Engineer: The target is a bacterial HicB-like antitoxin domain protein: MGWVDLKYPYKIETLSEEEGGGFLITYPDLPGCISDGDTIEEAIAMGEDARRAWIETRLEQGLEVPMPFSGANYSR

The starting antibody Fv is: VH: QVQLVQSGAEVKKPGSSVKVSCKASGYTFRLDISHWVRQAPGQGLEWIGWIILYYGYTEYNEKFKGKATITADESTNTAYMELSSLRSEDTAVYYCARYISRLQKQYWGQGTLVTVSS VL: DIQMTQSPSTLSASVGDRVTITCRSSQSLRNSNGKNYLEWYQQKPGKAPKLLIYKASNLQSGVPARFSGSGSGTEFTLTISSLQPDDFATYYCFQHYQFTSTFGQGTKVEVK

Predicted complex (target, then binder):
């Protein structure tokens, strides 16, 4: 099983009307892996697409990929 | 509503560095992306990099890695772009742009002319 | 980095002409959810660029309906259905797929 296949935790948060509405997805273990969507389902789909690309880019560059649950900030 | 005001024009010698600021009025959102773009005289647009001010995440055009440094001060809603080891080909107008995709709104600064000459 | 190539580099046209500008990317800009991360910008001398089209085909608010965008994947087109005096400018395509961004080299639309 490669890093691309690992399950990474994510956070889903609502975006305020002032922020344009919808849902924000972030990956605590993967700095800069952030996306959004009009629905929770879309946010997850867009987020998982971003996560795969994030990991693939790191591997292509010969950089370390953080393990799931290694992130410092899991605040609610 | 939102206005982006950049620091003033600068004249620099080769080998020095420059730091351009871009201050936004209004509220900073979590998905606000600030881009830096330059345009040399008579030339096209060239993307330098971006920062997400709220999180501090950055990404750079490969050409500018090690040359440009993009930072932000979220508390003052200001982005910065610093170029090091300036050469004459770095003479250009430097733009900041703020993209707020959830609102489908985009704002551009007025541009900052950086002239590098001996 | 993704390369972006516009065609033509310069275009001479008259008011009322239909204008077509193409942009090709070195790799697909379409994500797994069908969204194309391609924008079109207009720029006039001494001014910052102005967003016309986002996600390949969506017209930005306040932009005249004579502008339209089409295409998907690696090939995209900006069309001006009936050129107006205000439309003489330089046009850029811009990709922001994933983590990096690239401008095309630009297409100058000038009076014939």
């Amino acid at each position: 099983m490669g890093w691309v296949d690992l399950k990474y935790p994510y956070k889903i948060e609502t975006l305020s009307e002032e922020e344009g509405g919808g849902f924000l997805i972030t990956y605590p273990d993967l700095p800069g892996c952030i996306s959004d969507g009009d629905t929770i389902e879309e946010a997850i789909a867009m987020g998982e697409d971003a996560r795969r690309a994030w990991i693939e880019t790191r591997l292509e560059q010969g950089l370390e990929v953080p393990m799931p649950f290694s992130g410092a900030n899991y605040s609610r | 509503q939102v206005q982006l005001v950049q620091s003033g024009a600068e004249v620099k010698k080769p080998g020095s560095s420059v730091k351009v600021s871009c201050k936004a009025s209004g509220y900073t959102f979590r998905l606000d992306i600030s881009h830096w773009v330059r345009q040399a005289p008579g030339q096209g647009l060239e993307w330098i990099g971006w920062i997400i001010l709220y999180y501090g995440y950055t990404e750079y055009n490969e050409k500018f890695k090690g040359k440009a440094t993009i930072t932000a001060d979220e508390s003052t809603n200001t982005a910065y772009m610093e170029l090091s080891s300036l050469r004459s080909e770095d003479t250009a107008v430097y733009y900041c742009a703020r993209y707020i995709s959830r609102l489908q709104k985009q704002y551009w600064g007025q541009g900052t002319l950086v002239t590098v000459s001996s | 980095d993704i390369q972006m190539t516009q065609s033509p580099s310069t275009l001479s046209a008259s008011v009322g002409d239909r204008v077509t500008i193409t942009c090709r990317s070195s790799q697909s800009l379409r994500n797994s959810n069908g969204k194309n991360y391609l924008e079109w910008y207009q720029q006039k001398p001494g001014k910052a660029p102005k967003l016309l089209i986002y996600k390949a085909s969506n017209l930005q608010s306040g932009v005249p309906a004579r502008f339209s965008g089409s295409g998907s994947g690696t090939e995209f087109t900006l069309t001006i259905s009936s050129l107006q005096p205000d439309d003489f400018a330089t046009y850029y395509c811009f990709q922001h797929y994933q983590f990096t961004s690239t401008f095309g080299q630009g297409t100058k639309v000038e009076v014939k």

Where does it sit?

Analyst: Its heavy chain (HC) lies over the target's strands and loops, from hydrophobic Leu15, Leu24 and Ile34 to acidic Glu13, Glu19, Asp36 and Asp38. Its light chain (LC) meets the helical stretch from Glu42 to Trp54. Numbering is sequential along each chain, and residues without HC or LC belong to the target. All structures and effects on binding here come from computation, not experiment.

Engineer: What's the binding verdict on LC Gln98→Arg?

Analyst: No real change is predicted. In CDR-L3, glutamine rests against Ala53. Arginine keeps that contact and adds a salt bridge to Asp49. An exposed ion pair may only repay the cost of shedding water, and the starting design remains the baseline.

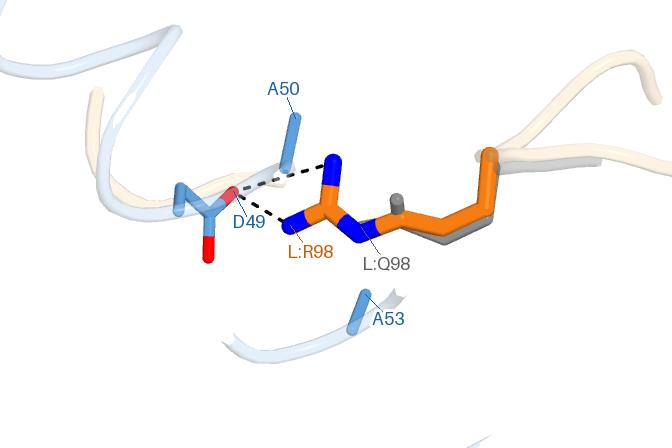
LC Gln98→Arg beside Asp49, Ala50 and Ala53, with the old side chain gray, the new one orange and target residues blue. In every panel, a dashed line is a polar contact in that particular model; some don't hold up in repeat predictions, and the text doesn't count them.

Engineer: Evaluate the effect of HC Gln104→His on affinity.

Analyst: There is no discernible effect on predicted affinity. Neither side chain holds a lasting contact with the target from this CDR-H3 position. Elsewhere, LC Asn31 picks up Met46 and LC Phe99 picks up Ala50, without net benefit.

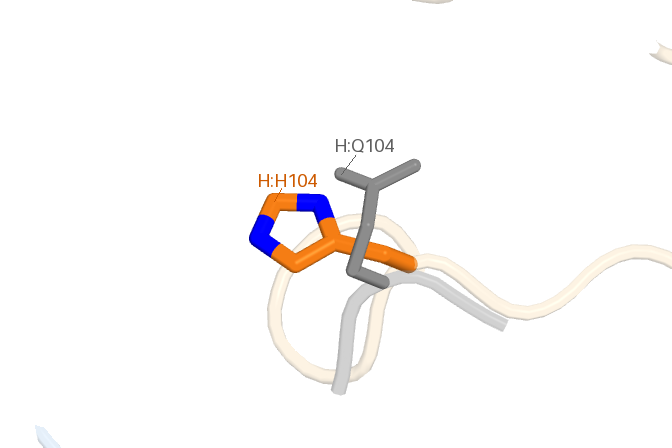
HC Gln104→His, with no target residue near enough to draw.

Engineer: Does HC Leu103→Glu give the target a stronger partner than the baseline?

Analyst: No, a far weaker one is predicted. This CDR-H3 leucine lies against Glu19 and Gly20, whereas the mutant has no reliable placement on the target. New contacts therefore can't be read, but a negative charge facing a glutamate-rich loop is a likely source of repulsion.

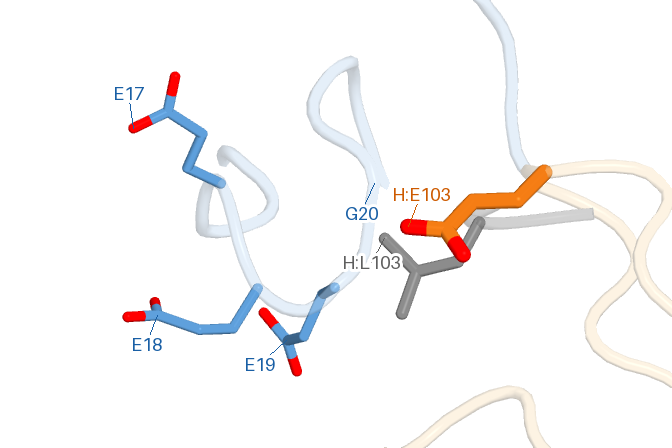
HC Leu103→Glu with Glu17, Glu18, Glu19 and Gly20.

Engineer: Quick check on HC Leu31→Val: gain, loss or wash?

Analyst: A predicted wash. From CDR-H1, leucine reaches Leu15, Leu24, Ile34 and Asp36. The shorter valine keeps only Leu15, while LC Phe99 gains Ala50. The contacts don't explain why giving up that much packing costs so little.

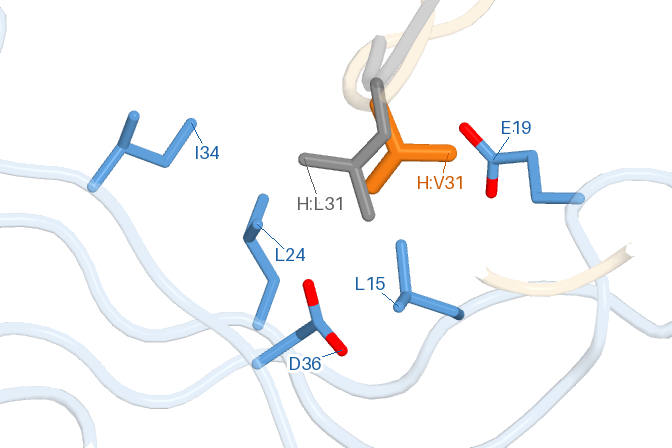
HC Leu31→Val among Leu15, Glu19, Leu24, Ile34 and Asp36.

Engineer: What's the verdict on LC Asn33→Gln?

Analyst: Favorable, with stronger binding predicted. Asparagine in this CDR-L1 position touches Met46, and glutamine touches Ala45 as well. Its extra methylene probably lets it lie farther along the helix while keeping the same neutral amide. This mutant becomes the baseline.

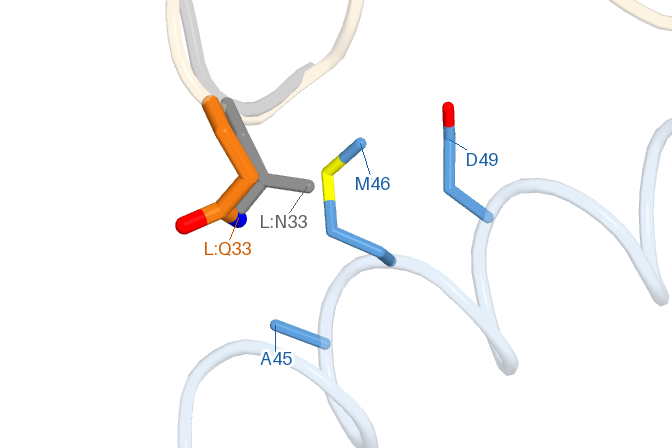
LC Asn33→Gln next to Ala45, Met46 and Asp49.

Engineer: How does HC Phe29→Ser affect affinity?

Analyst: Predicted affinity is essentially unchanged. The CDR-H1 ring covers Glu18 and Glu19, while serine reaches only Glu19. Neighbors may compensate: HC Tyr27 takes over Glu18 and HC Arg30 gains a backbone hydrogen bond with Glu19, although HC Arg102 slips off Leu15. The baseline stays.

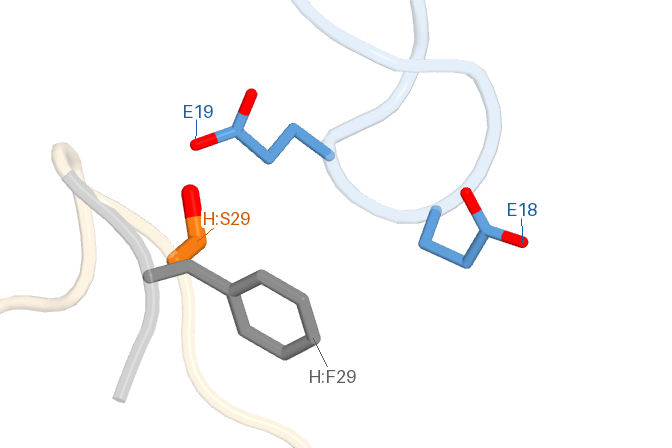
HC Phe29→Ser beside Glu18 and Glu19.

Engineer: Does HC Tyr55→Phe make a stronger partner?

Analyst: No, an equivalent one in the predictions. Both rings lean on Ile34 from CDR-H2. Only the hydroxyl is removed, so it seems to add little to this hydrophobic contact.

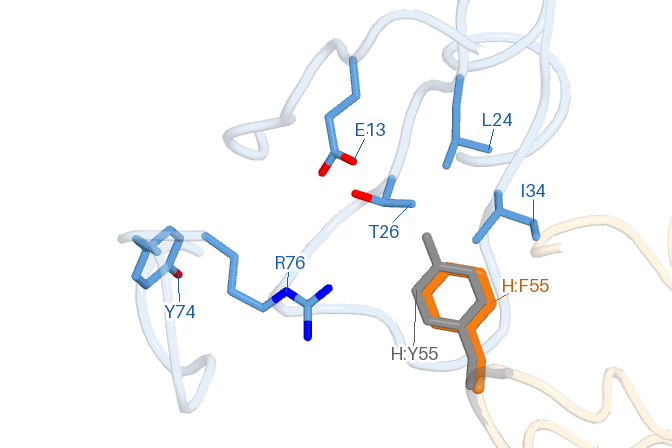
HC Tyr55→Phe with Glu13, Leu24, Thr26, Ile34, Tyr74 and Arg76.

Engineer: HC Leu31→Ile: gain, loss or wash?

Analyst: A wash, as modelled. In the current baseline, leucine touches Leu24, Ile34 and Asp36, and isoleucine trades them for Leu15. Like valine, it branches close to the backbone, which may steer both toward that residue. The position seems to accept different aliphatic shapes.

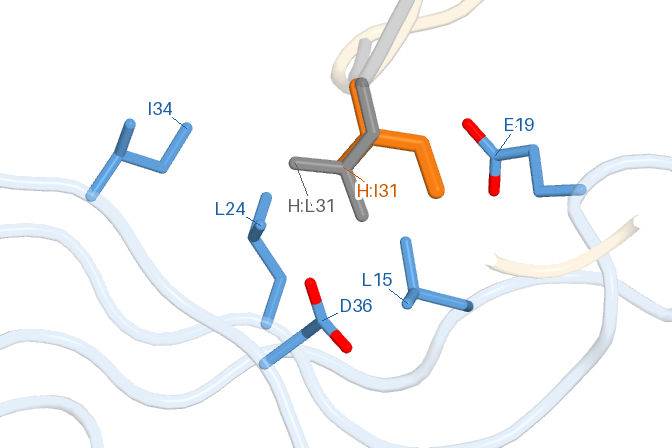
HC Leu31→Ile among Leu15, Glu19, Leu24, Ile34 and Asp36.

Engineer: And the binding verdict on LC Lys35→Arg?

Analyst: Indifferent, with no real change expected. Either CDR-L1 side chain forms a salt bridge with Glu42 and lies against Met46, so a long, positive residue seems sufficient. The mutant also drops a hydrogen bond that LC Gln98 makes to Asp49 in this baseline, at no evident cost.

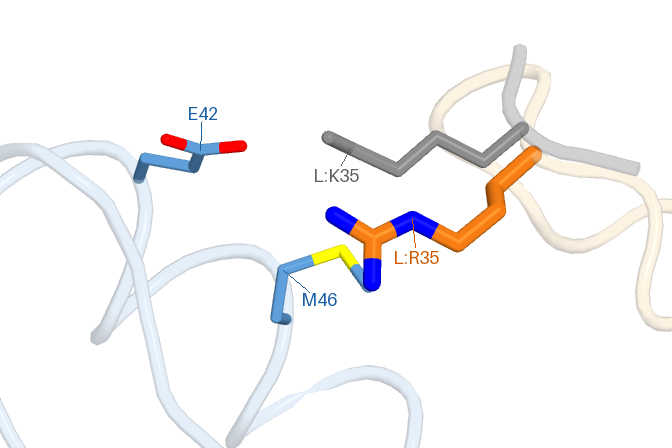
LC Lys35→Arg next to Glu42 and Met46.

Engineer: Evaluate HC Tyr57→Leu for affinity.

Analyst: Predicted affinity decreases. The CDR-H2 tyrosine spans Pro31 and Gly32 in a target loop, but leucine keeps only Gly32. Flat aromatic rings sit well against proline, and a branched aliphatic group probably can't cover the same surface. Tyrosine stays.

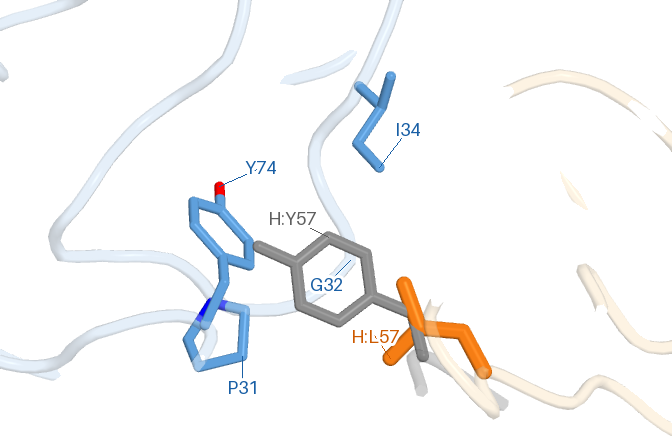
HC Tyr57→Leu with Pro31, Gly32, Ile34 and Tyr74.

Engineer: Would HC Arg102→Gln give the target a stronger partner?

Analyst: No, the prediction is a much weaker one. This CDR-H3 arginine forms salt bridges with Asp36 and Asp38, hydrogen-bonds to the Gly21 backbone, and nestles against Leu15, Gly20 and Asp36. With glutamine, the complex can't be modelled with confidence. A shorter, neutral amide presumably can't stand in for a guanidinium group facing those aspartates.

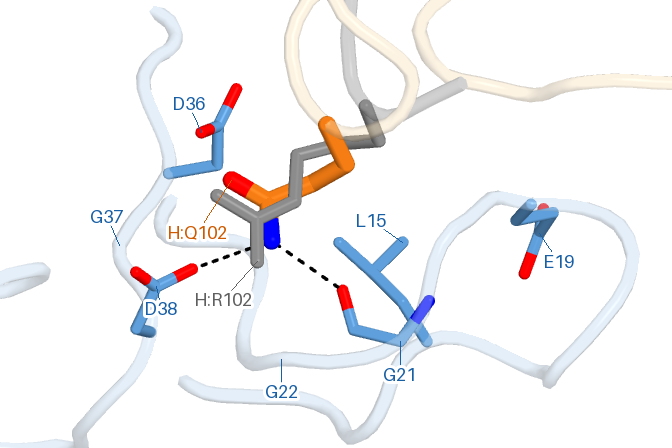
HC Arg102→Gln with Leu15, Glu19, Gly21, Gly22, Asp36, Gly37 and Asp38.

Engineer: Gain, loss or wash for HC Phe29→Trp?

Analyst: It computes as a wash. Tryptophan keeps phenylalanine's contacts with Glu18 and Glu19 and adds a hydrogen bond to the Glu18 backbone, while LC Gln98 loses its bond to Asp49. Serine is also neutral here, so side-chain size appears to matter little.

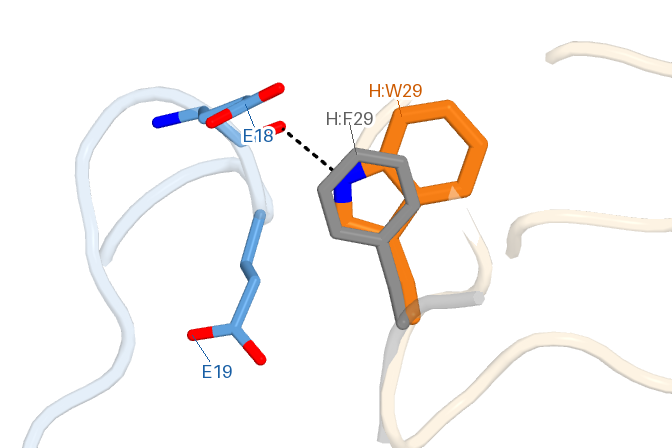
HC Phe29→Trp beside Glu18 and Glu19.

Engineer: What's the verdict on HC Arg102→Thr?

Analyst: Very unfavorable, with far weaker binding predicted. Threonine touches Asp36 and hydrogen-bonds to the Glu19 backbone, but arginine's salt bridges and its bond to Gly21 are gone. HC Arg30 also loses its hydrogen bond to the Thr14 backbone, and LC Gln98 its bond to Asp49. Together with glutamine, this suggests that polarity can't replace reach and positive charge here.

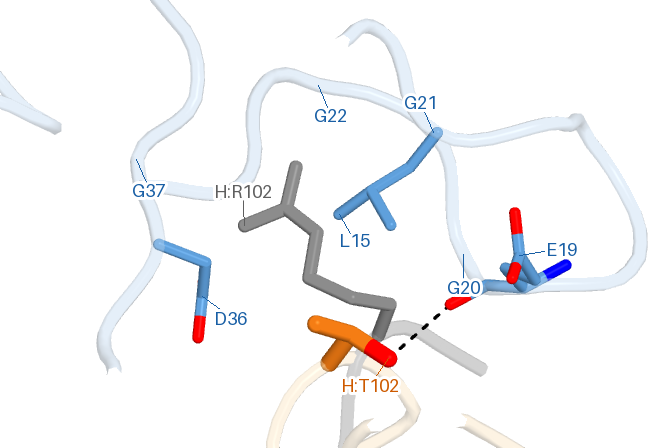
HC Arg102→Thr with Leu15, Glu19, Gly20, Gly21, Gly22, Asp36 and Gly37.

Engineer: What does HC Tyr57→Arg do to affinity?

Analyst: Affinity is expected to fall. Arginine keeps Gly32, hydrogen-bonds to its backbone and reaches Trp54, but gives up Pro31. Elsewhere HC Ile52 gains Ile34, while HC Phe29 leaves Glu18, HC Arg30 loses its Thr14 bond and LC Lys35 leaves Met46. Both replacements for this tyrosine lose Pro31, which points to the ring's fit against proline as what matters.

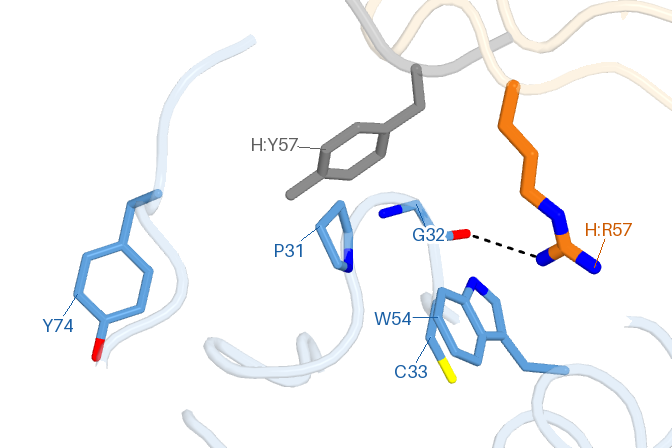
HC Tyr57→Arg with Pro31, Gly32, Cys33, Trp54 and Tyr74.

Engineer: Is the target's partner stronger with LC Asn31→Tyr?

Analyst: No, it is predicted to be weaker. Asparagine only grazes Met46 and Asp49 from CDR-L1. Tyrosine settles onto Met46, but LC Gln33 loses Ala45 and LC Gln98 loses its bond to Asp49. The bulky ring may nudge its neighbors off the helix, so the baseline keeps asparagine.

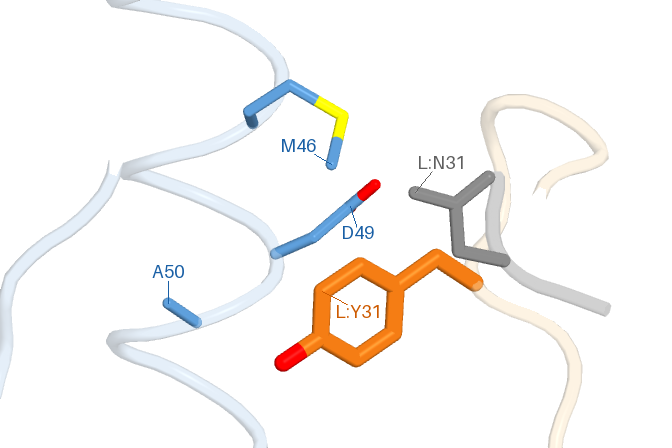
LC Asn31→Tyr next to Met46, Asp49 and Ala50.

Engineer: Quick check on HC Ile33→Tyr: gain, loss or wash?

Analyst: A predicted gain. Isoleucine at this CDR-H1 position has no persistent target contact, and tyrosine just brushes Ile34. So light a touch doesn't explain the result well. The ring might fill space or support nearby loops, but that is conjecture. This mutant is the new baseline.

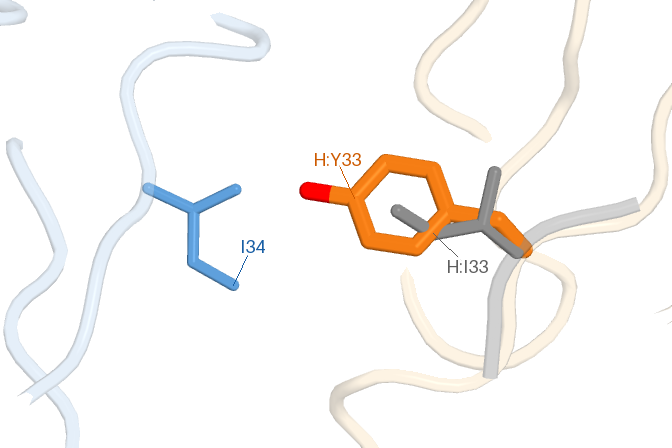
HC Ile33→Tyr near Ile34.

Engineer: What's the verdict on LC Gln98→Arg in this baseline?

Analyst: No real change in predicted binding. Glutamine here hydrogen-bonds to Asp49 and touches Ala53. Arginine keeps Ala53 but turns to a salt bridge with Glu56, and HC Leu31 loses Leu15. Whether arginine pairs with Asp49 or Glu56, it brings no net advantage, so glutamine stays.

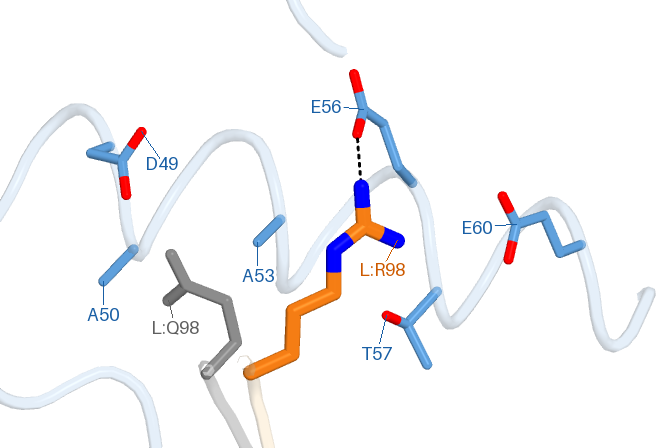
LC Gln98→Arg with Asp49, Ala50, Ala53, Glu56, Thr57 and Glu60.

Engineer: Which design comes out best overall?

Analyst: The one carrying LC Asn33→Gln and HC Ile33→Tyr. It is predicted to bind better than the start, with moderate confidence in the modelled interface. Its sequence is: VH: QVQLVQSGAEVKKPGSSVKVSCKASGYTFRLDYSHWVRQAPGQGLEWIGWIILYYGYTEYNEKFKGKATITADESTNTAYMELSSLRSEDTAVYYCARYISRLQKQYWGQGTLVTVSS VL: DIQMTQSPSTLSASVGDRVTITCRSSQSLRNSQGKNYLEWYQQKPGKAPKLLIYKASNLQSGVPARFSGSGSGTEFTLTISSLQPDDFATYYCFQHYQFTSTFGQGTKVEVK

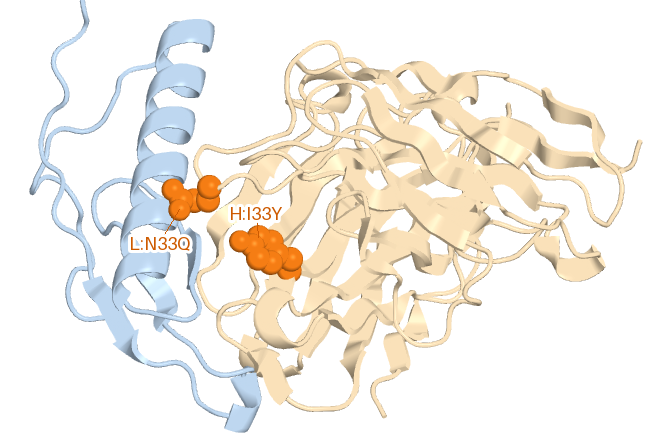
The final complex, with the target pale blue, the binder pale orange and the side chains that differ from the start as orange spheres.

Engineer: What does this target want from a binder?

Analyst: The predictions favor a long, positive side chain at HC Arg102, facing Asp36 and Asp38, and an uncharged, hydrophobic neighbor at HC Leu103. Swaps at these positions cost the most. They also favor an aromatic ring at HC Tyr57 over Pro31, the longer amide of LC Gln33 along Ala45 and Met46, and HC Tyr33 near Ile34, though the reason for that last preference is unclear.

The final model also has HC Arg30 pairing with Glu13 and Glu19, LC Ser32 bonding to Asp49, LC Phe99 against Cys33, Ala50, Ala53 and Trp54, and HC Tyr54 and framework HC Glu74 engaging Arg76. No mutant tests those positions. There is latitude in size at HC Phe29, aliphatic shape at HC Leu31, the hydroxyl of HC Tyr55 and the choice of positive residue at LC Lys35.

The predictions argue against neutralizing HC Arg102, putting an acid beside the Glu19 loop, removing the ring over Pro31, or adding a bulky ring at LC Asn31. An extra salt bridge or hydrogen bond does not by itself improve predicted binding.